# Editing a minibinder against a Pinctada thyroglobulin type-1 domain protein

The starting design is an 88-residue helical minibinder set against a thyroglobulin type-1 domain-containing protein from Pinctada. Nothing was measured in a lab: the structures and the effect of each edit are computed predictions.

Target sequence: MKVLAVMFIVGFAAAYAETCQEKKDRMLAEVKRGPNGMLPMGFHTPTCLKDGSYAPVQCMEAGCSCVSAEGVDLIPWRRVNGEMNCLCIRIKHETAGLMGAEHNCDPQTGNYLPRQCKGSMCYCVDPRGKQLGDAVPRQDSNMLDC

Starting binder sequence: MSLGDLDELPKTKEEAKEYLRQILEYIMSRGVDEEFDSEEELINAVVAIYKAMPYNVAIANEEDLDEAERFSKETLKELAKEVYEELK

Co-folded model of the target and the binder:
Amino acid sequence: MKVLAVMFIVGFAAAYAETCQEKKDRMLAEVKRGPNGMLPMGFHTPTCLKDGSYAPVQCMEAGCSCVSAEGVDLIPWRRVNGEMNCLCIRIKHETAGLMGAEHNCDPQTGNYLPRQCKGSMCYCVDPRGKQLGDAVPRQDSNMLDC
Amino acid sequence: MSLGDLDELPKTKEEAKEYLRQILEYIMSRGVDEEFDSEEELINAVVAIYKAMPYNVAIANEEDLDEAERFSKETLKELAKEVYEELK
């Protein structure tokens, strides 16, 4: 009577995603160290937040990618030649599907583009989304000098 | 060491210089420094990677992102050049 329910639960719970912290811990546990416990040249682990999720920016060598909290690429790895903070693209991803959510992100860096709008108002921002100067009505947004 | 090992925002130029050193040593250990057209482009990339780390730390610590910008881009470039001269 309940055997089918148990099998059903097991079948739906088969996929267990490793968090950023779990991956980092596993990589450190599995790495083959040299004499005196030295890590191999070029060894690299993901950058995790305190809650164990992936930090927005993942850097390796001279390039970075933007990722979701689960580590899925939002902007594929690229060589950096300027600021790449991934703050806009990450929040845009996290708020996808929410009514009224609006983020104008650079598709190459994940930074906030200079002009943003929220509801009936628009304003200038720095690359991290911090407002610069006063907001104006959306109908006047072409008058902003960002 | 990995780029994600740091738990606190750099508060002194010495701490910032140490982050820049770790980044540059990592890049050089991978041989990637040879792929840049000039020293200036390498330094710009090192500074760009540095600036990503304070944002991660500030988010994790629920701090104001302005605290992640304690050092100017020009200051970071100067420190990165110092590190490069010490390593090459």

In binder helix 1, Y26 and R30 meet the target's loops around G42 and E61. In the following loop, E35 and F36 reach the target's R79. Helix 2 lays A48, I49 and A52 across a largely nonpolar patch formed by the target's V57, C59, A62 and V80. Farther along, the binder's Y55 hydrogen-bonds to the target's E83 and R128, while D66 and E69 in helix 3 form salt bridges with the target's K130 and R128, respectively.

Each trial edits the current lead, initially the starting design, and is compared with it. Edits always refer to binder residues.

## Trial 1: M53Q and E62D

M53 in helix 2 becomes a polar glutamine, and E62 in the loop after it becomes the shorter aspartate. Neither original residue has a steady contact with the target. With this pair, predicted affinity improves greatly, and both edits are carried forward.

Q53 and D62 make no steady contacts either. However, the binder's I59 now meets the target's P56, L65 meets the target's R128, and D66 gains a salt bridge to that arginine. The edits may help indirectly by settling this end of the binder, though their contributions cannot be separated.

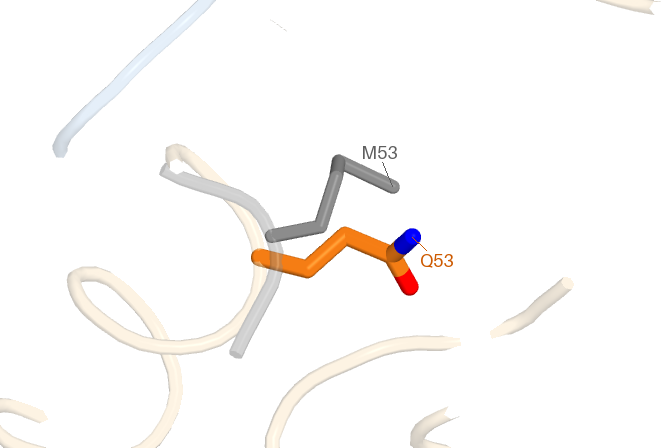
Close-up of M53Q, with the old side chain gray and the new one orange; target residues, blue in close-ups, are too distant to be drawn here. Throughout, dashed lines are the polar contacts of just the one model drawn; some don't hold up in repeat predictions, and the text doesn't count them.

## Trial 2: D7K and E69D

D7 is a loop residue with no steady target contact, and E69 in helix 3 forms a salt bridge with the target's R128. Carrying D7K and E69D, the binder is expected to attach far less firmly, and the pair is dropped.

The model cannot place this variant reliably, so there are no new contacts to read. Aspartate may be too short to reach R128, but the charge reversal at position 7 could also be responsible.

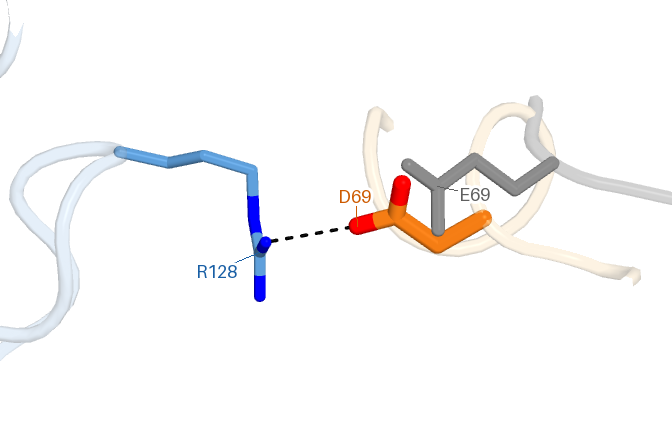
Close-up of E69D with the target's R128.

## Trial 3: P54S

P54 sits in helix 2 without steadily touching the target. Per the model, P54S probably enhances recognition of the target, and it joins the current lead.

S54 also stays clear of the target. The binder's Y26 gains a hydrogen bond to the target's E61 backbone, L3 meets the target's C59, and E69 lies against the target's R128, while L65 and D66 let go of that arginine. Proline lacks the backbone NH used in helical hydrogen bonding, so serine may let the helix sit more comfortably.

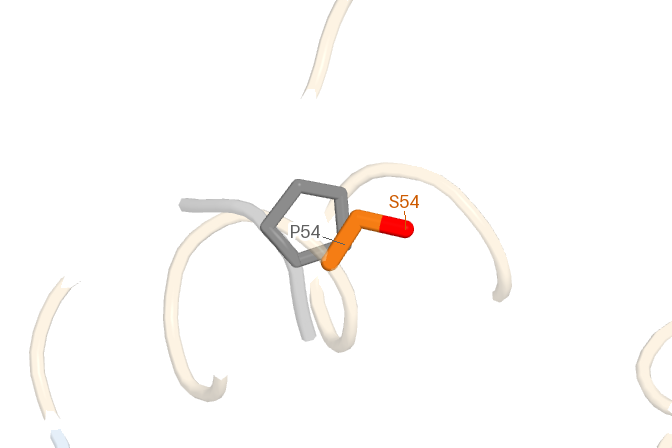
Close-up of P54S, with no target residue near enough to draw.

## Trial 4: Y26F and I27R

Both positions are in helix 1. Y26 rests against the target's G42, H44, M60 and E61 and hydrogen-bonds to the E61 backbone, while I27 touches the target's A62. Following Y26F and I27R, the complex shows sharply impaired binding in the prediction, and neither edit is kept.

F26 has no steady target contact, and R27 now bonds to the E61 backbone. The binder's I49 also loses the target's A62. Removing the tyrosine hydroxyl may unseat the ring, or the long, charged arginine may displace the target loop. This trial cannot distinguish the two.

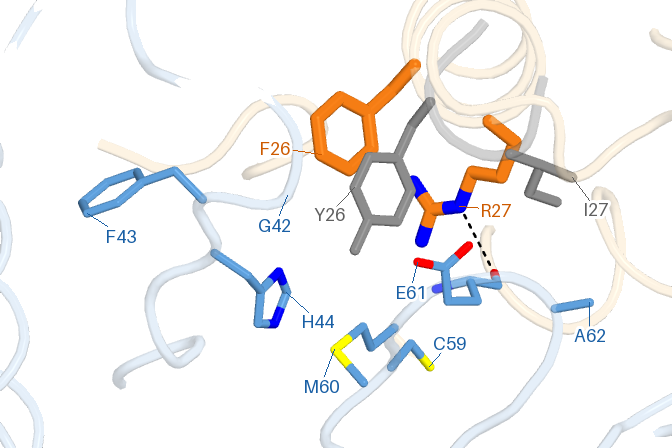
Close-up of Y26F and I27R with target residues including G42, H44, M60, E61 and A62.

## Trial 5: A45H

A45 in helix 2 only grazes the target's V80 and N81. With A45H, predicted affinity falls far below that of the current lead, so alanine stays.

H45 hydrogen-bonds to the backbone of the target's E61 and V80 and presses against A62. Meanwhile, the binder's Y26 loses its own bond to E61 and its contact with the target's G42. The ring probably wedges into a space suited to a small residue, making new bonds at the expense of the existing fit.

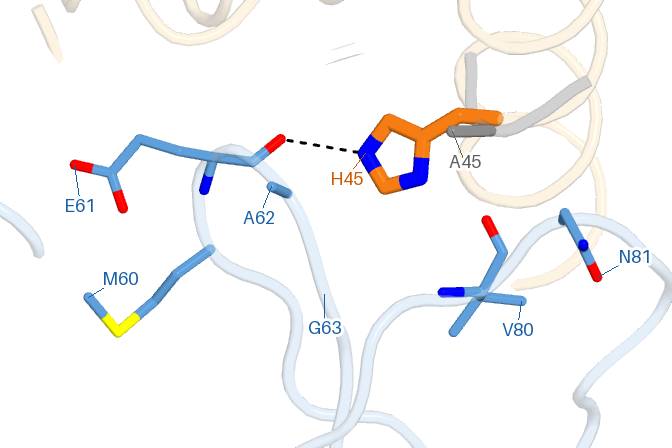
Close-up of A45H with target residues including E61, A62, V80 and N81.

## Trial 6: I49Y

I49 in helix 2 nestles among the target's C59, A62 and V80. Carrying I49Y, the binder is predicted to hold the target much less firmly, and the edit is discarded.

Y49 touches the target's C59 and M60 but misses A62 and V80, and the binder's Y26 comes away from the target's H44 and M60. A compact, branched side chain seems to fill this nonpolar site in a way that a longer one cannot.

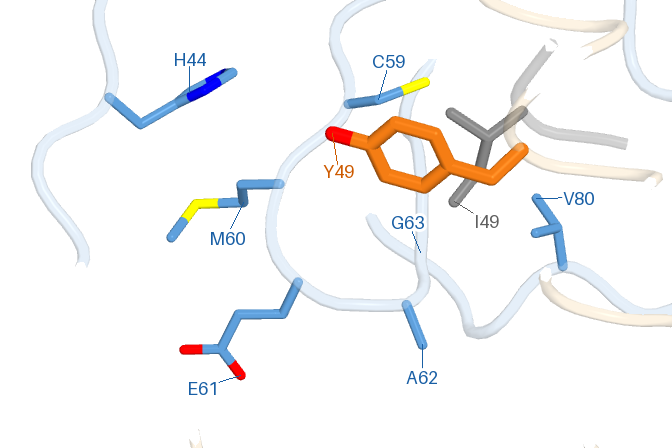
Close-up of I49Y with target residues including C59, M60, A62 and V80.

## Trial 7: R30N and I49R

R30 in helix 1 lies against the target's E61 and forms a salt bridge with it, and I49 contacts the target's C59, A62 and V80. Per the model, R30N with I49R probably impairs recognition severely. The current lead is unchanged.

N30 merely brushes the target's M41 and G42, and R49 keeps only C59. The pair removes a salt bridge and puts a charge into a nonpolar site. Either could be costly, although the loss of A62 and V80 echoes I49Y.

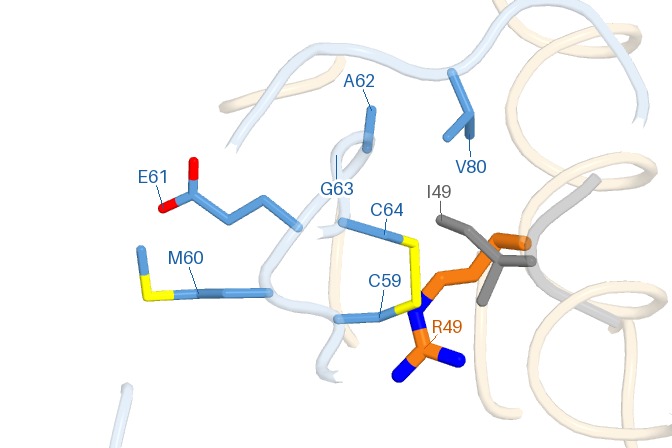
Close-up of I49R with target residues including C59, A62 and V80.

## Trial 8: Y26H and E69Y

Y26 spans the target's G42, H44, M60 and E61 and bonds to the E61 backbone. E69 lies along the target's R128 and pairs with its charge. Following Y26H and E69Y, the complex shows impaired binding in the model, and both edits are set aside.

H26 keeps the backbone bond but none of the surrounding packing. Y69 touches R128 and hydrogen-bonds to it and to the target's E83, while the binder's Y55 loses its bond to R128. The smaller ring at 26, the missing charge at 69, or both may account for the decline.

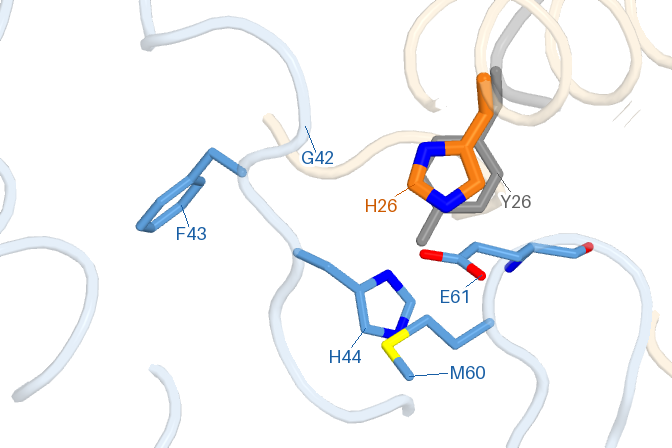
Close-up of Y26H with the target's G42, F43, H44, M60 and E61.

## Trial 9: K51H

K51 in helix 2 holds a positive charge near the target's R128, which is also positive. With K51H, predicted affinity stays about level with the current lead, and the edit is not adopted.

H51 makes no steady target contact, and the binder's L3 slips off the target's C59. Removing the like charge brings no evident gain, perhaps because a flexible lysine can already avoid much of the repulsion.

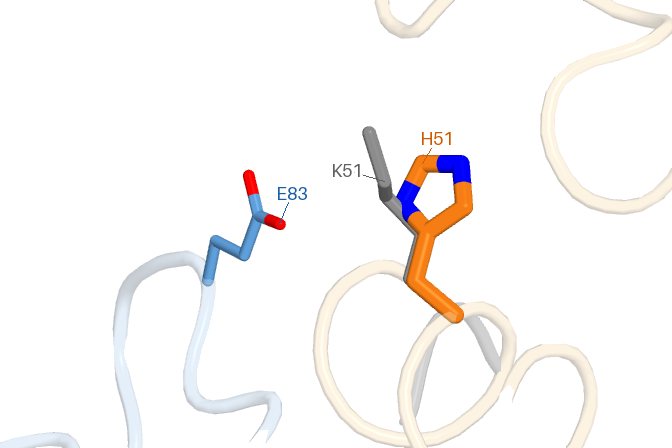
Close-up of K51H with the target's E83.

## Trial 10: A48Y

A48 in helix 2 sits against the target's V80 and G82. Carrying A48Y, the binder is expected to attach about as firmly as before, so the current lead keeps alanine.

Y48 covers the target's loop from V80 through E83, and the binder's D66 regains a salt bridge to the target's R128. However, the binder's Y55 loses its hydrogen bonds to E83 and R128. There appears to be room for a ring here, with gains and losses roughly cancelling.

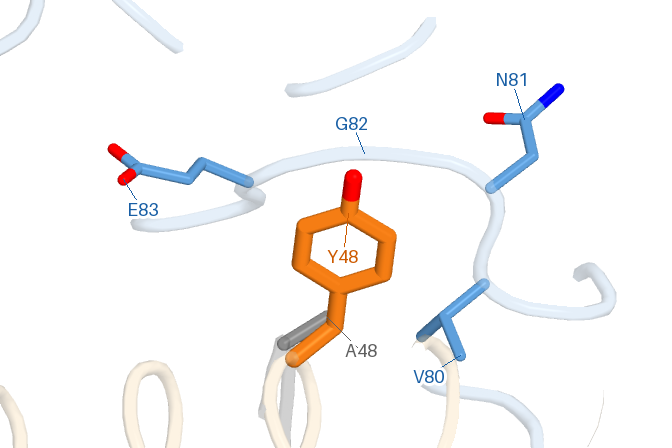
Close-up of A48Y with the target's V80, N81, G82 and E83.

## Trial 11: S29E

S29 in helix 1 touches the target's M41. Per the model, S29E probably leaves recognition intact. It is not carried forward.

E29 makes only glancing contact with M41, and the binder's R30 loses its salt bridge to the target's E61. The contacts do not explain the unchanged result, but it suggests that this bridge is not indispensable.

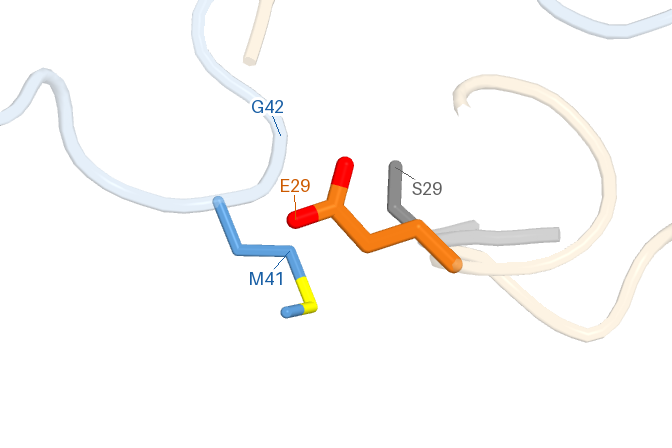
Close-up of S29E with the target's M41 and G42.

## Trial 12: F36Y

F36, in the loop between helices 1 and 2, leans on the target's A62 and R79. Following F36Y, the complex shows weaker predicted binding, and phenylalanine is retained.

Y36 touches the same residues, while the binder's Y26 loses the target's M60 and L3 loses C59. The added hydroxyl finds no hydrogen-bond partner on the target, so it may bring crowding or a desolvation cost with nothing in return.

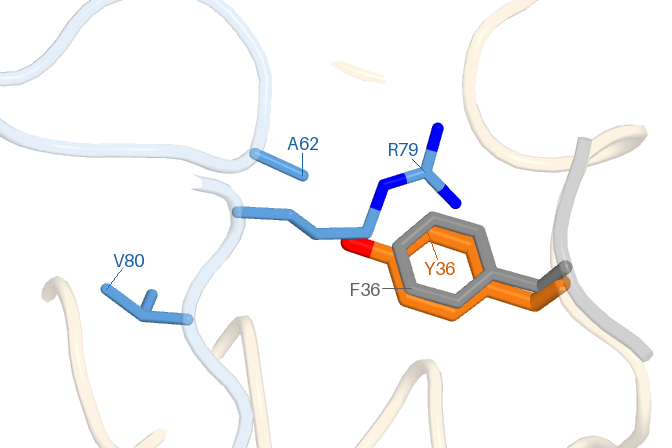
Close-up of F36Y with the target's A62, R79 and V80.

## Trial 13: N56Q

N56 in helix 2 contacts the target's A55 and V57 and hydrogen-bonds to the V57 backbone. With N56Q, computed affinity drops steeply, and the edit is rejected.

Q56 touches the target's T47 and V57, but the backbone bond is gone. Glutamine carries the same amide one carbon farther out, which probably overshoots a partner fixed in a target strand.

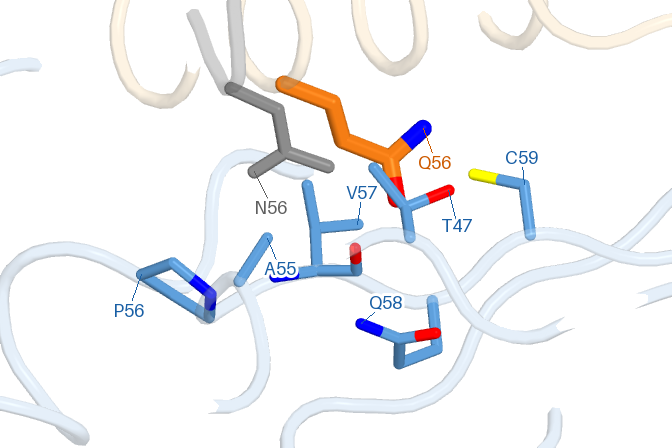
Close-up of N56Q with target residues including T47, A55 and V57.

## Trial 14: I27W

I27 in helix 1 rests on the target's A62. Carrying I27W, the binder is predicted to attach less firmly, so isoleucine stays.

W27 contacts the target's E61 and A62 and bonds to the E61 backbone, while the binder's Y26 loses the target's G42, H44 and M60. As with R27 earlier, a large side chain reaches E61 and position 26 loses packing. This suggests that bulk here disturbs the fit of helix 1.

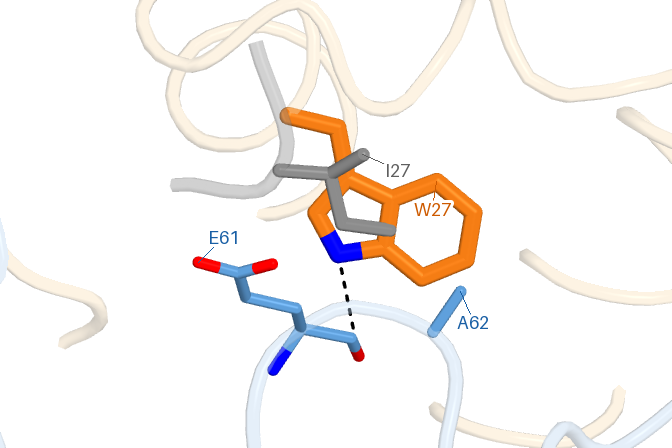
Close-up of I27W with the target's E61 and A62.

## Trial 15: L65F

L65 in helix 3 just skims the target's L87. Per the model, L65F probably leaves recognition much as it was, and the current lead stands.

F65 makes fuller contact with L87. At the binder's N-terminus, M1 gains a backbone hydrogen bond to the target's G42 and L3 leaves C59. The extra nonpolar contact may be too peripheral to matter.

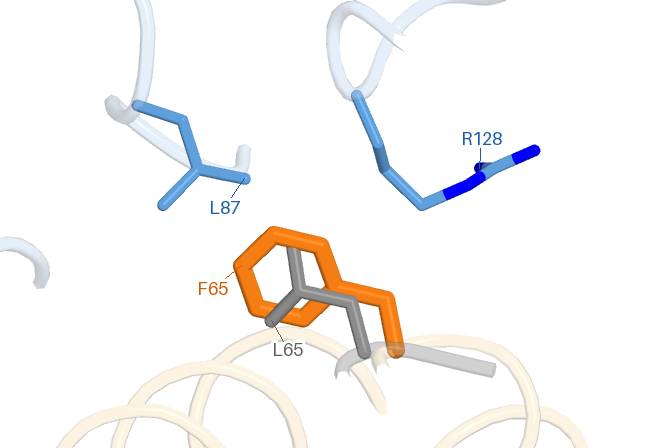
Close-up of L65F with the target's L87 and R128.

## Trial 16: A60G

A60, at the end of helix 2, lightly touches the target's L49 and K50. Following A60G, the complex shows improved binding in the prediction, and this variant becomes the current lead.

G60 touches the same residues just as lightly, and the binder's Y26 actually loses the target's G42 and H44. The contacts do not account for the gain, though glycine may ease the turn out of the helix. The result also cautions against blaming earlier declines on those Y26 contacts alone.

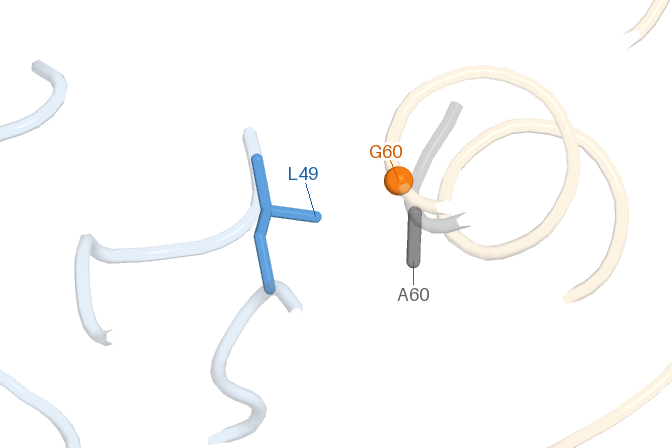
Close-up of A60G with the target's L49.

## Trial 17: D5S

D5, in the N-terminal loop, forms a salt bridge with the target's K24. With D5S, predicted affinity is essentially retained, and the edit is not taken up.

S5 has no steady target contact. A salt bridge on a loop at the edge of the interface is probably exposed to water and contributes little.

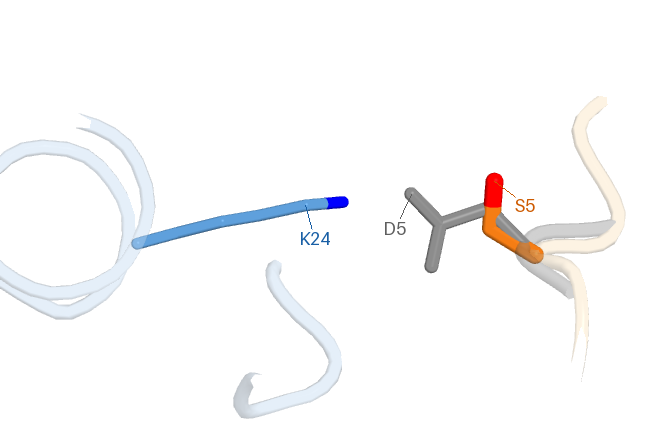
Close-up of D5S with the target's K24.

## The final design

The best design overall comes from trial 16 and carries M53Q, P54S, A60G and E62D. Its predicted binding is far better than that of the starting design, and its interface is modelled with confidence.

Final binder sequence: MSLGDLDELPKTKEEAKEYLRQILEYIMSRGVDEEFDSEEELINAVVAIYKAQSYNVAIGNDEDLDEAERFSKETLKELAKEVYEELK

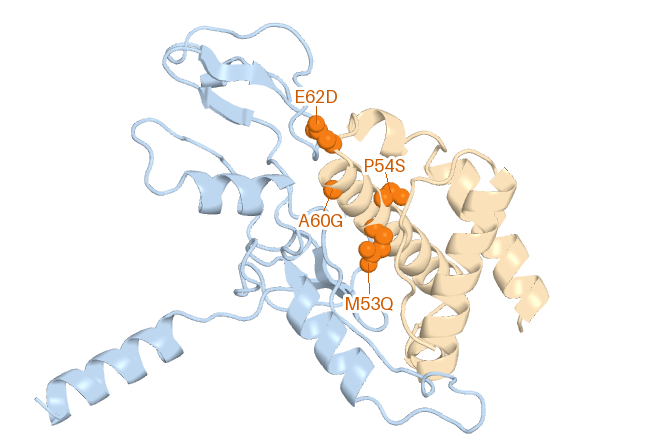
The whole final complex, with the target pale blue, the binder pale orange and the side chains that differ from the start shown as orange spheres.

## What this target wants from a binder

The predictions favor a closely fitted nonpolar core. On the binder, that means isoleucine at 49 against the target's C59, A62 and V80, a small residue at 45, and phenylalanine at 36 beside the target's R79. They also favor asparagine at 56, whose length suits the target's V57 backbone.

Near the target's E61, they favor tyrosine at 26 with a modest nonpolar neighbor at 27. Near the target's R128, they favor glutamate at 69, with Y55 hydrogen-bonding alongside. The evidence for 26 and 69 comes only from paired edits, and Y55 was never varied.

The predicted gains come from positions in or just after helix 2 that make little or no target contact: serine at 54, glycine at 60, and glutamine at 53 together with aspartate at 62. Positions 5, 29, 48, 51 and 65 tolerate the edits tried without benefiting.

The predictions argue against added bulk at 27, 45 or 49, a hydroxyl at 36, and a longer amide at 56. New hydrogen bonds do not ensure better predicted binding when the side chain making them disturbs the surrounding fit.